# Changing a minibinder against an Amycolatopsis DUF2846 domain-containing protein

Target sequence: MTDTSEVRPLEPRQLKWSARRKLRKARREGRTGLLAYAVIPSSNRNGYRYLRFVYVREGRRQLYAGSVDDRSVRWVDLPPGTHRLDFVVSGAGKEVALHREITLEPRQVLVSWCYTTYSVKPFDRHPRPNRWYIGVLDPPPREG

Starting binder sequence: FEISKEEYQRLKKEYEPLLEELFKRKGKKLTEKELTFYLKAIKLMIRKGESKKKIIKVLKYYLS

Modelled complex:
């Protein structure tokens, strides 16, 4: 494993509380879009938490940007259809990107969050990969 | 995370010599992209209340 990212299946119960609240709001409003955030461990010894930036991009459009200074969950409206997205971690002056083509049906929500590693040193022999959790969630069944 | 033009130039004047030296110790040249990354991180450390002594220690360890 070197400067790579791993993708894990999204499990809704793993979402932090504020993300779950924003998801419920988007669902009530019938919205289609991206729910994004990052987890940057607060216990980074040696100050490494300051040396991580997380992005989600669609071409030149930056849909999400996160750092230790701004960890808030972000909602971004996206139209139904196919989106070519980049999921990016910036560290050591380098960007490591996942490139994904994701198709959204109406009222689906793409959820993405990244758990950044403790260390991504520019000259490290054995860097640990960042972990992404990415999934498309269907809207709940409507109740009459 | 944003950095203003004025702030960028101020932090660059203060920290670029150190960053260049740390890269030189590894036989590497500091690119403009890398400089921008480190200056953003330094601004973040300052905003979070880290001392200059601590910021330098973090950079020296990270680039060792």
């Amino acid at each position: 494993m070197t400067d790579t990212s791993e993708v894990r299946p999204l499990e809704p119960r793993q979402l932090k509380w504020s993300a779950r609240r924003k998801l419920r709001k988007a669902r009530r409003e019938g919205r289609t879009g991206l729910l994004a955030y990052a987890v940057i461990p607060s216990s980074n010894r040696n100050g490494y938490r300051y040396l991580r930036f997380v992005y989600v991009r669609e071409g030149r459009r930056q849909l999400y940007a996160g750092s230790v200074d701004d960890r808030s969950v972000r909602w971004v409206d996206l139209p139904p259809g196919t989106h070519r997205l980049d999921f990016v971690v910036s560290g050591a002056g380098k960007e490591v990107a996942l490139h994904r083509e994701i198709t959204l049906e109406p009222r689906q929500v793409l959820v993405s969050w990244c758990y950044t590693t403790y260390s991504v040193k520019p000259f490290d022999r054995h860097p640990r990969p960042n972990r992404w959790y990415i999934g498309v969630l269907d809207p709940p069944p409507r109740e009459g | 995370f944003e950095i203003s033009k004025e702030e960028y130039q101020r932090l660059k004047k203060e920290y670029e010599p150190l960053l260049e030296e740390l890269f030189k110790r590894k036989g590497k040249k500091l690119t403009e992209k890398e400089l921008t990354f480190y200056l953003k991180a330094i601004k973040l450390m300052i905003r979070k209340g880290e001392s200059k002594k601590k910021i330098i220690k973090v950079l020296k360890y990270y680039l060792s």

All structures and outcomes were computed rather than measured, with each change judged by how a structure prediction model scored the interface.

## Candidate 1

Phe37His, Glu50Asp, Tyr61Lys and Tyr62Phe together reduced predicted binding. In the starting binder, Phe37 lay against target Leu51, Phe53 and the Gly91–Gly93 loop, and Tyr61 against target Asn46 and Tyr48. Glu50 hydrogen-bonded to target Tyr50, and Tyr62 to the target backbone at Ala92 and Val120. The candidate could not be placed reliably, leaving the cause unresolved.

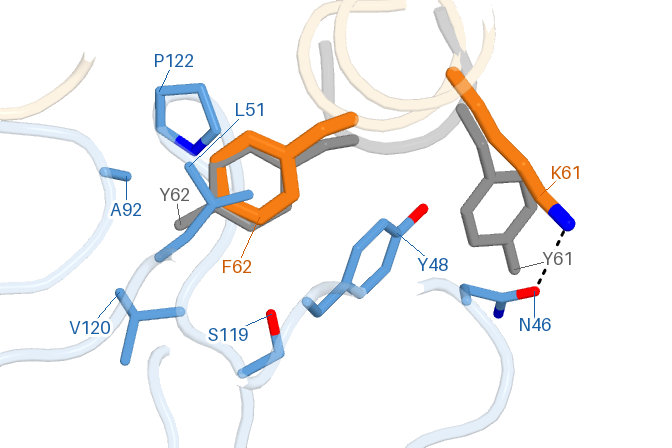
Binder changes Tyr62Phe and Tyr61Lys, with old side chains in gray, new ones in orange, and target residues including Asn46, Tyr48 and Ala92 in blue. Only one of the repeated predictions is pictured each time, with dashes for its possible hydrogen bonds; the discussion ignores those that don't recur across predictions.

## Candidate 2

With Phe1Met, Gln9Glu, Ala41Val and Leu44Ile, the binder was predicted to bind worse than the parent sequence, still the starting design. Phe1 had touched target Phe53 and Asp69, while Ala41 and Leu44 in the binder's second helix had met target Leu51 and Tyr50, respectively. Gln9 had no lasting contact. No dependable binding arrangement emerged.

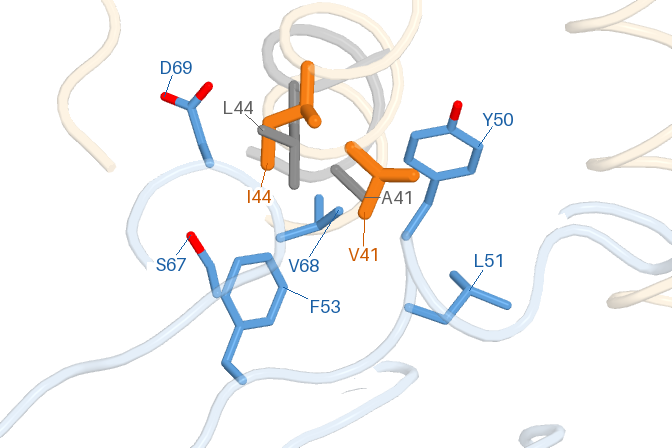
Leu44Ile and Ala41Val beside target Tyr50, Leu51, Phe53 and Asp69.

## Candidate 3

Leu44Ile and Val58Ile improved predicted binding and were carried forward. Ile44 kept target Tyr50 and Asp69 as neighbors but exchanged Val68 for Phe53. Ile58, in the third helix, kept target Gly47 and traded Asn46 for Tyr50. Binder Met45 also reached target Leu51, although Tyr62 lost its hydrogen bond to target Val120. Better packing against the aromatic rings may explain the gain, but neither change was tested alone.

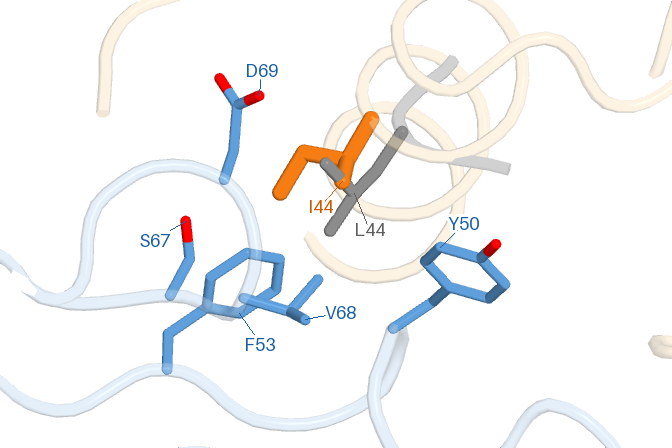
Leu44Ile among target Tyr50, Phe53, Val68 and Asp69.

## Candidate 4

Ala41Val alone was predicted to destabilize the complex severely. The alanine methyl group had rested on target Leu51, and the valine variant had no trustworthy placement. Valine branches close to the backbone and probably needed more room than this site offered, which may also have hurt candidate 2.

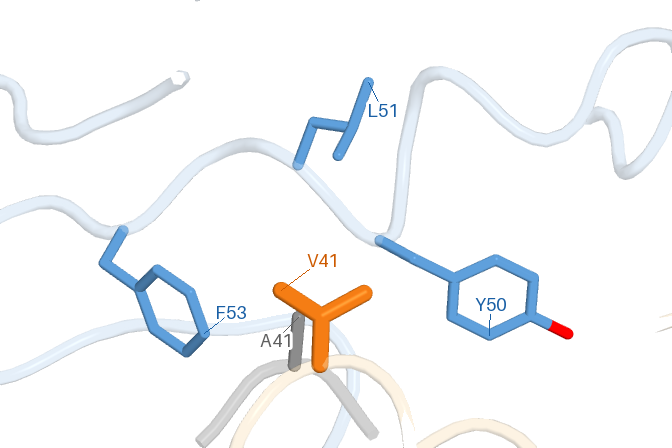
Ala41Val facing target Tyr50, Leu51 and Phe53.

## Candidate 5

The combination of Lys5Ser, Lys29Glu, Lys33Thr and Leu63Phe was inferior by the score. The first three positions had little or no target contact. Near the binder's C-terminus, Leu63 had met target Pro122 and Phe123, whereas Phe63 met only Pro122. The ring may have fitted this loop less well, though contacts also shifted elsewhere, including the loss of Met45's contact with target Leu51.

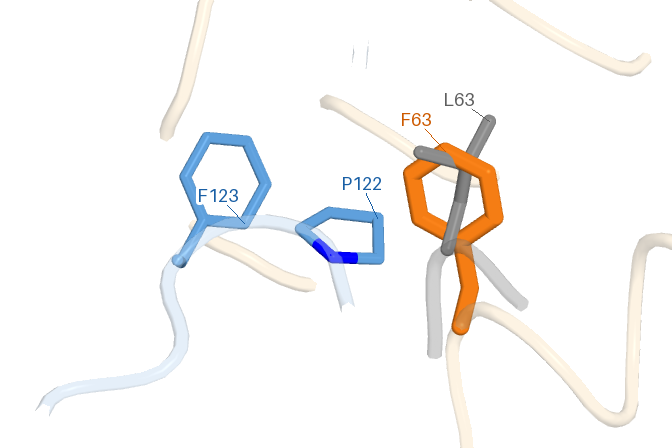
Leu63Phe next to target Pro122 and Phe123.

## Candidate 6

The Tyr61Asp candidate was predicted to bind more tightly and became the parent sequence. The tyrosine, in the third helix, had leaned on target Asn46, Tyr48 and Lys121. Aspartate stayed against Tyr48 and hydrogen-bonded to it, while its backbone formed hydrogen bonds to target Tyr48 and Lys121. A short polar residue apparently suited these loops better than a bulky ring.

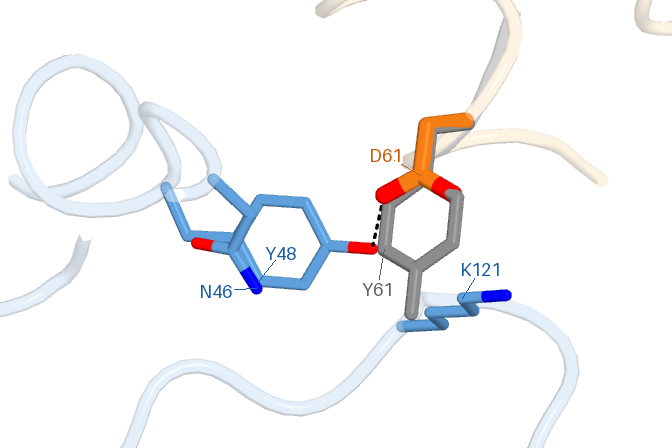
Tyr61Asp with target Asn46, Tyr48 and Lys121.

## Candidate 7

Predicted binding fell sharply with Phe23Leu, Tyr38His, Arg47Gln and Glu50Ser. Every replaced residue had a target partner: Phe23 touched Phe123, Tyr38 touched Leu51, Arg47 formed a salt bridge with Asp69, and Glu50 hydrogen-bonded to Tyr50. Disturbing them together may have removed too much support, but the modelled complex was too uncertain to show how.

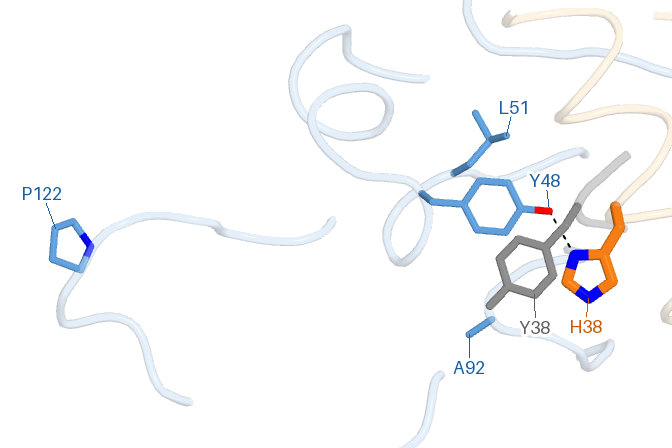
Tyr38His near target Tyr48, Leu51, Ala92 and Pro122.

## Candidate 8

Ala41Gly with Ser64Asn left predicted binding essentially unchanged, so the parent sequence stayed. Ala41 had packed against target Leu51 and Phe53, which glycine only grazed. At the binder's C-terminus, Asn64 lost the serine's hydrogen bond to target Lys121. Neither interaction seemed essential.

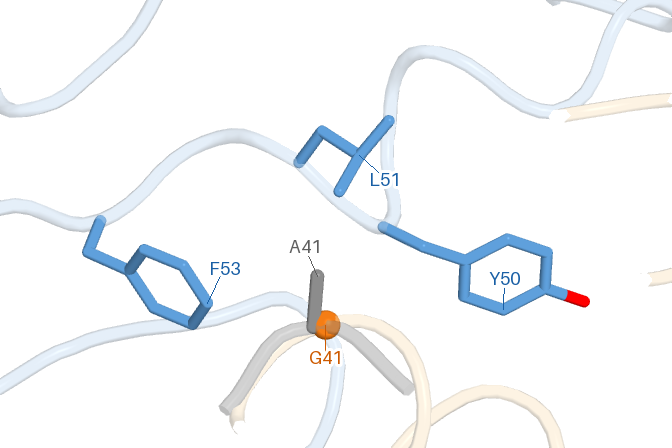
Ala41Gly opposite target Tyr50, Leu51 and Phe53.

## Candidate 9

Tyr38Asp gave a binder predicted to bind far more weakly. The tyrosine, in the second helix, had covered target Leu51, which aspartate scarcely reached. Replacing a ring with a charge beside that hydrophobic side chain was probably costly, despite a new hydrogen bond from binder Glu34 to the backbone of target Gly93. The same substitution had helped at position 61, where it found polar partners.

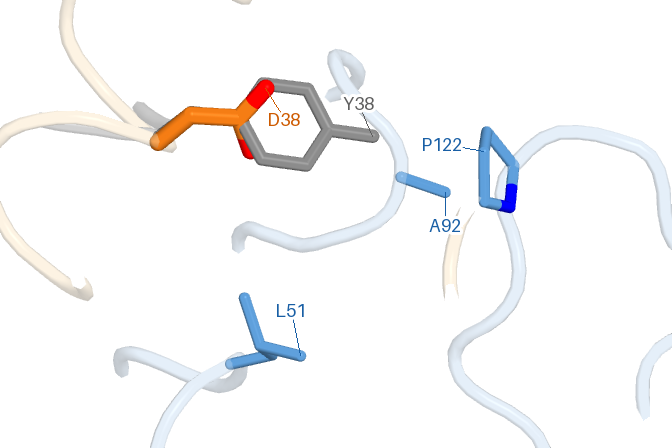
Tyr38Asp beside target Leu51, Ala92 and Pro122.

## Candidate 10

Phe1Met, Ala41Gly, Arg47Lys and Lys54Arg were together predicted to stabilize the complex, and all entered the parent sequence. Met1 settled against target Asp69, whereas Phe1 had by now only brushed the target. Lys47 preserved the salt bridge to Asp69 and added packing. Arg54 hydrogen-bonded to the backbone of target Arg45, where lysine had lacked a steady partner. Gly41 again loosened contact with target Leu51 and Phe53. The added contacts plausibly helped, but no single change could be credited.

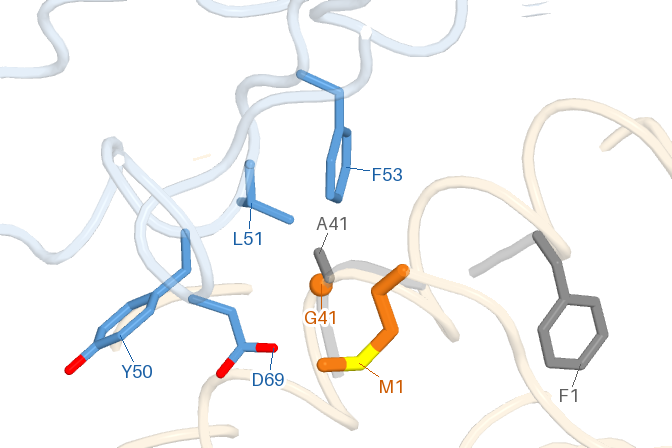
Ala41Gly and Phe1Met with target Tyr50, Leu51, Phe53 and Asp69.

## Candidate 11

Lys48Arg was far inferior by the score. Lys48, at the end of the second helix, had lain against target Tyr50, and the arginine variant could not be positioned with confidence. The charge was conserved, so the broader guanidinium group may have been the difficulty, though the contacts did not establish this.

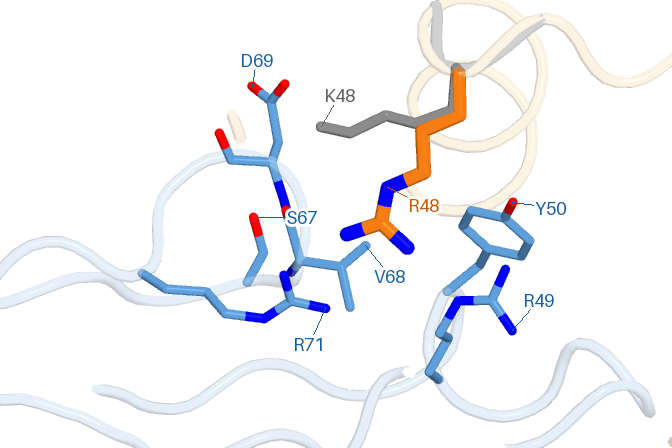
Lys48Arg, overlaid on the parent sequence's pose, near target Arg49, Tyr50, Asp69 and Arg71.

## Candidate 12

Lys40Arg and Tyr62Arg greatly reduced predicted binding. Arg40 largely lost the lysine's packing against target Phe53. Arg62 still touched target Tyr48, Leu51 and Pro122, but lost the tyrosine's packing and hydrogen bond at Ala92. Binder Asp61 also lost its backbone hydrogen bond to target Lys121. Tyrosine may have bridged these loops better, although either change could have been responsible.

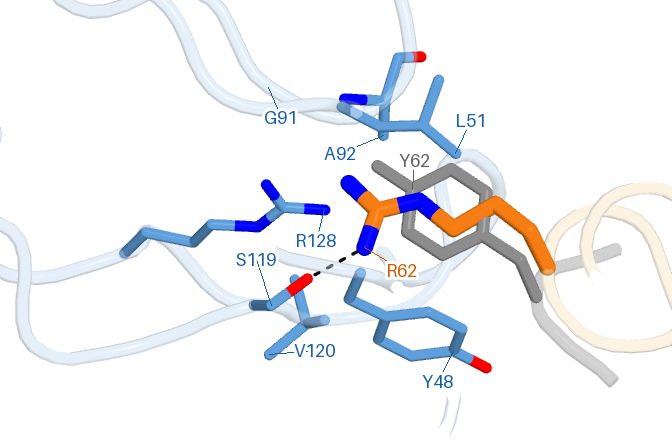
Tyr62Arg among target Tyr48, Leu51, Ala92 and Val120.

## Candidate 13

With Gly41Val alone, the binder was predicted to bind much worse. Valine pressed against target Tyr50, Leu51 and Phe53, which glycine had only skimmed, while binder Met45 lost its contact with Leu51. As in candidate 4, the branched side chain probably kept the helix from seating properly. More contact at one position need not mean a better interface.

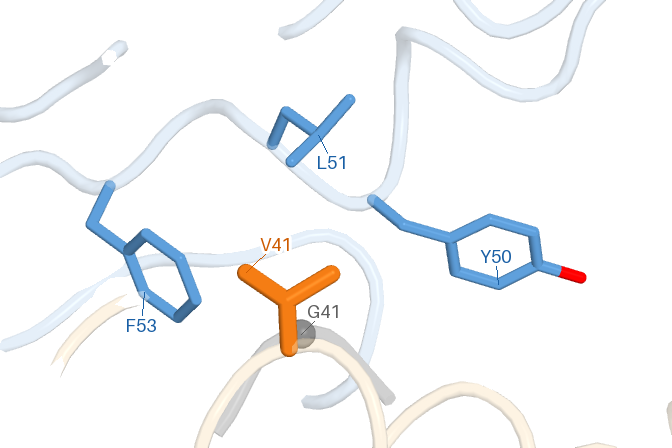
Gly41Val against target Tyr50, Leu51 and Phe53.

## Candidate 14

Gly41Val, Lys47Arg, Arg54Leu and Lys60Glu were predicted to destabilize the complex strongly. No reliable arrangement was found. Leucine could not supply Arg54's side-chain hydrogen bond to target Arg45, whereas Arg47 had previously paired with target Asp69 and Lys60 had no regular partner. Valine at 41, already damaging alone, was the likeliest cause.

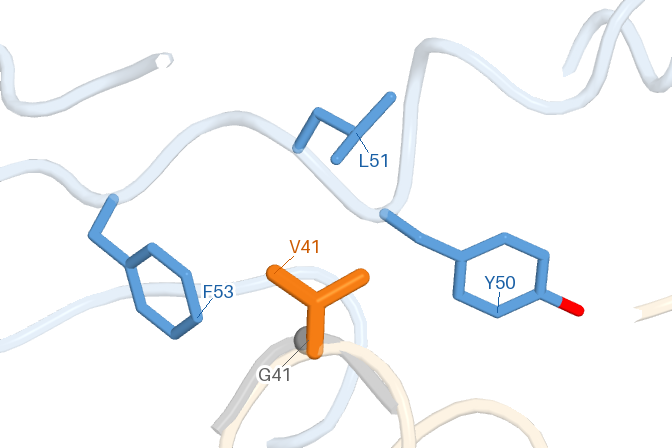
Gly41Val in this candidate, with target Tyr50, Leu51 and Phe53.

## Candidate 15

Phe23Tyr with Met45Pro was predicted to bind far more weakly. Phe23 had contacted target Phe123, and Met45 had spanned target Tyr50 and Leu51. The new contacts could not be determined. Proline lacks the backbone hydrogen a helix needs and may have distorted the second helix, though its effect was not isolated.

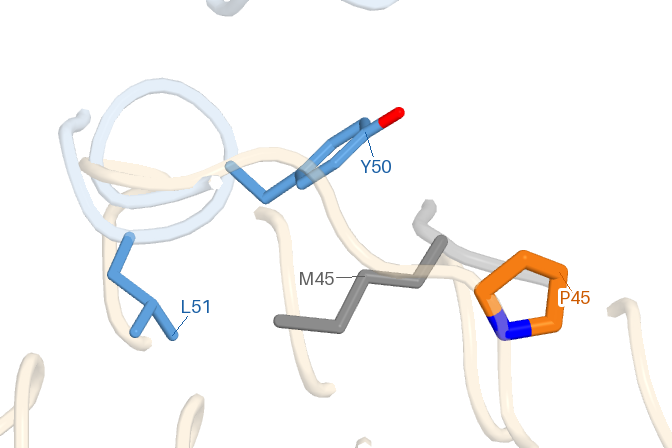
Met45Pro, overlaid on the parent sequence's pose, beside target Tyr50 and Leu51.

## Candidate 16

Ile44Phe and Leu63Ser produced a candidate much inferior by the score. Phe44 kept the isoleucine's partners and added target Ser67 and Val68. Ser63, however, hardly reached target Phe123, which also lost its packing with binder Phe23, Lys26 and Lys28. Disruption of that cluster probably outweighed the added contacts, whichever change triggered it.

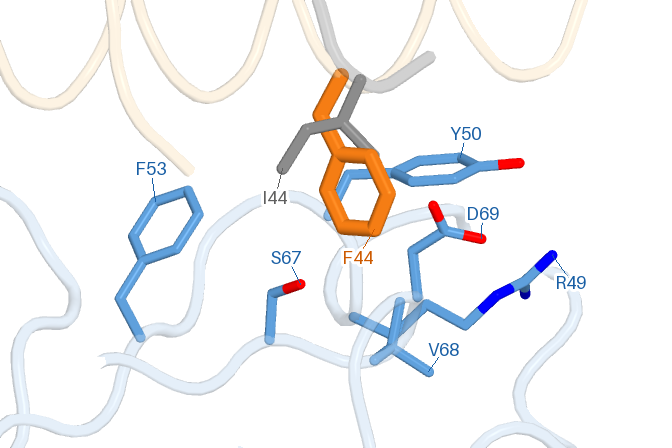
Ile44Phe amid target Tyr50, Phe53, Ser67, Val68 and Asp69.

## Candidate 17

Predicted binding was greatly reduced by Phe37Ala, Ile44Leu, Glu50Asp and Ile58Val. Ala37 gave up the ring's broad packing across target Leu51, Phe53 and Gly91–Gly93. The shorter Asp50 lost the hydrogen bond to target Tyr50, and Val58 no longer reached that ring, while Leu44 kept the same neighbors. Shortening several side chains probably left too little contact.

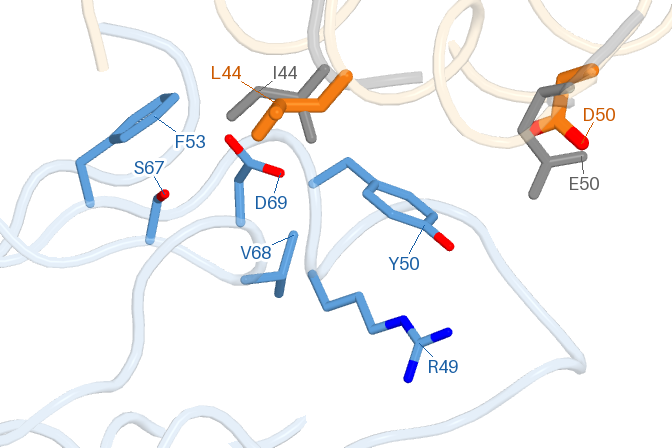
Ile44Leu and Glu50Asp near target Arg49, Tyr50, Phe53 and Asp69.

## What the predictions favor

Candidate 10 was the best design and was predicted to bind far better than the start. It carried Phe1Met, Ala41Gly, Leu44Ile, Arg47Lys, Lys54Arg, Val58Ile and Tyr61Asp, and its interface was modelled with confidence.

Final sequence: MEISKEEYQRLKKEYEPLLEELFKRKGKKLTEKELTFYLKGIKIMIKKGESKKRIIKILKDYLS

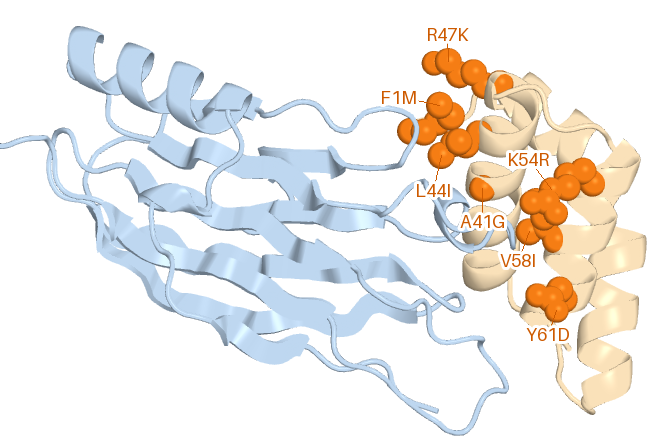
The final complex, with the target pale blue, the binder pale orange, and side chains that differ from the start as orange spheres.

The predictions favor a largely hydrophobic binder face over target Tyr50, Leu51 and Phe53: aromatic rings at 37 and 38, isoleucines at 44 and 58, methionine at 45, and glycine or alanine at 41. Binder Phe23 and Leu63 cover a second patch at target Phe123.

Around these patches, they favor Lys48 and Glu50 against target Tyr50, Asp61 hydrogen-bonding to target Tyr48, a positive residue at 47 for target Asp69, and Arg54 and Tyr62 reaching the target backbone.

Single changes argue most clearly against valine at 41, aspartate at 38 and arginine at 48. Combined changes also caution against proline in the second helix, arginine at 62, and shorter side chains at 37, 50 or 63.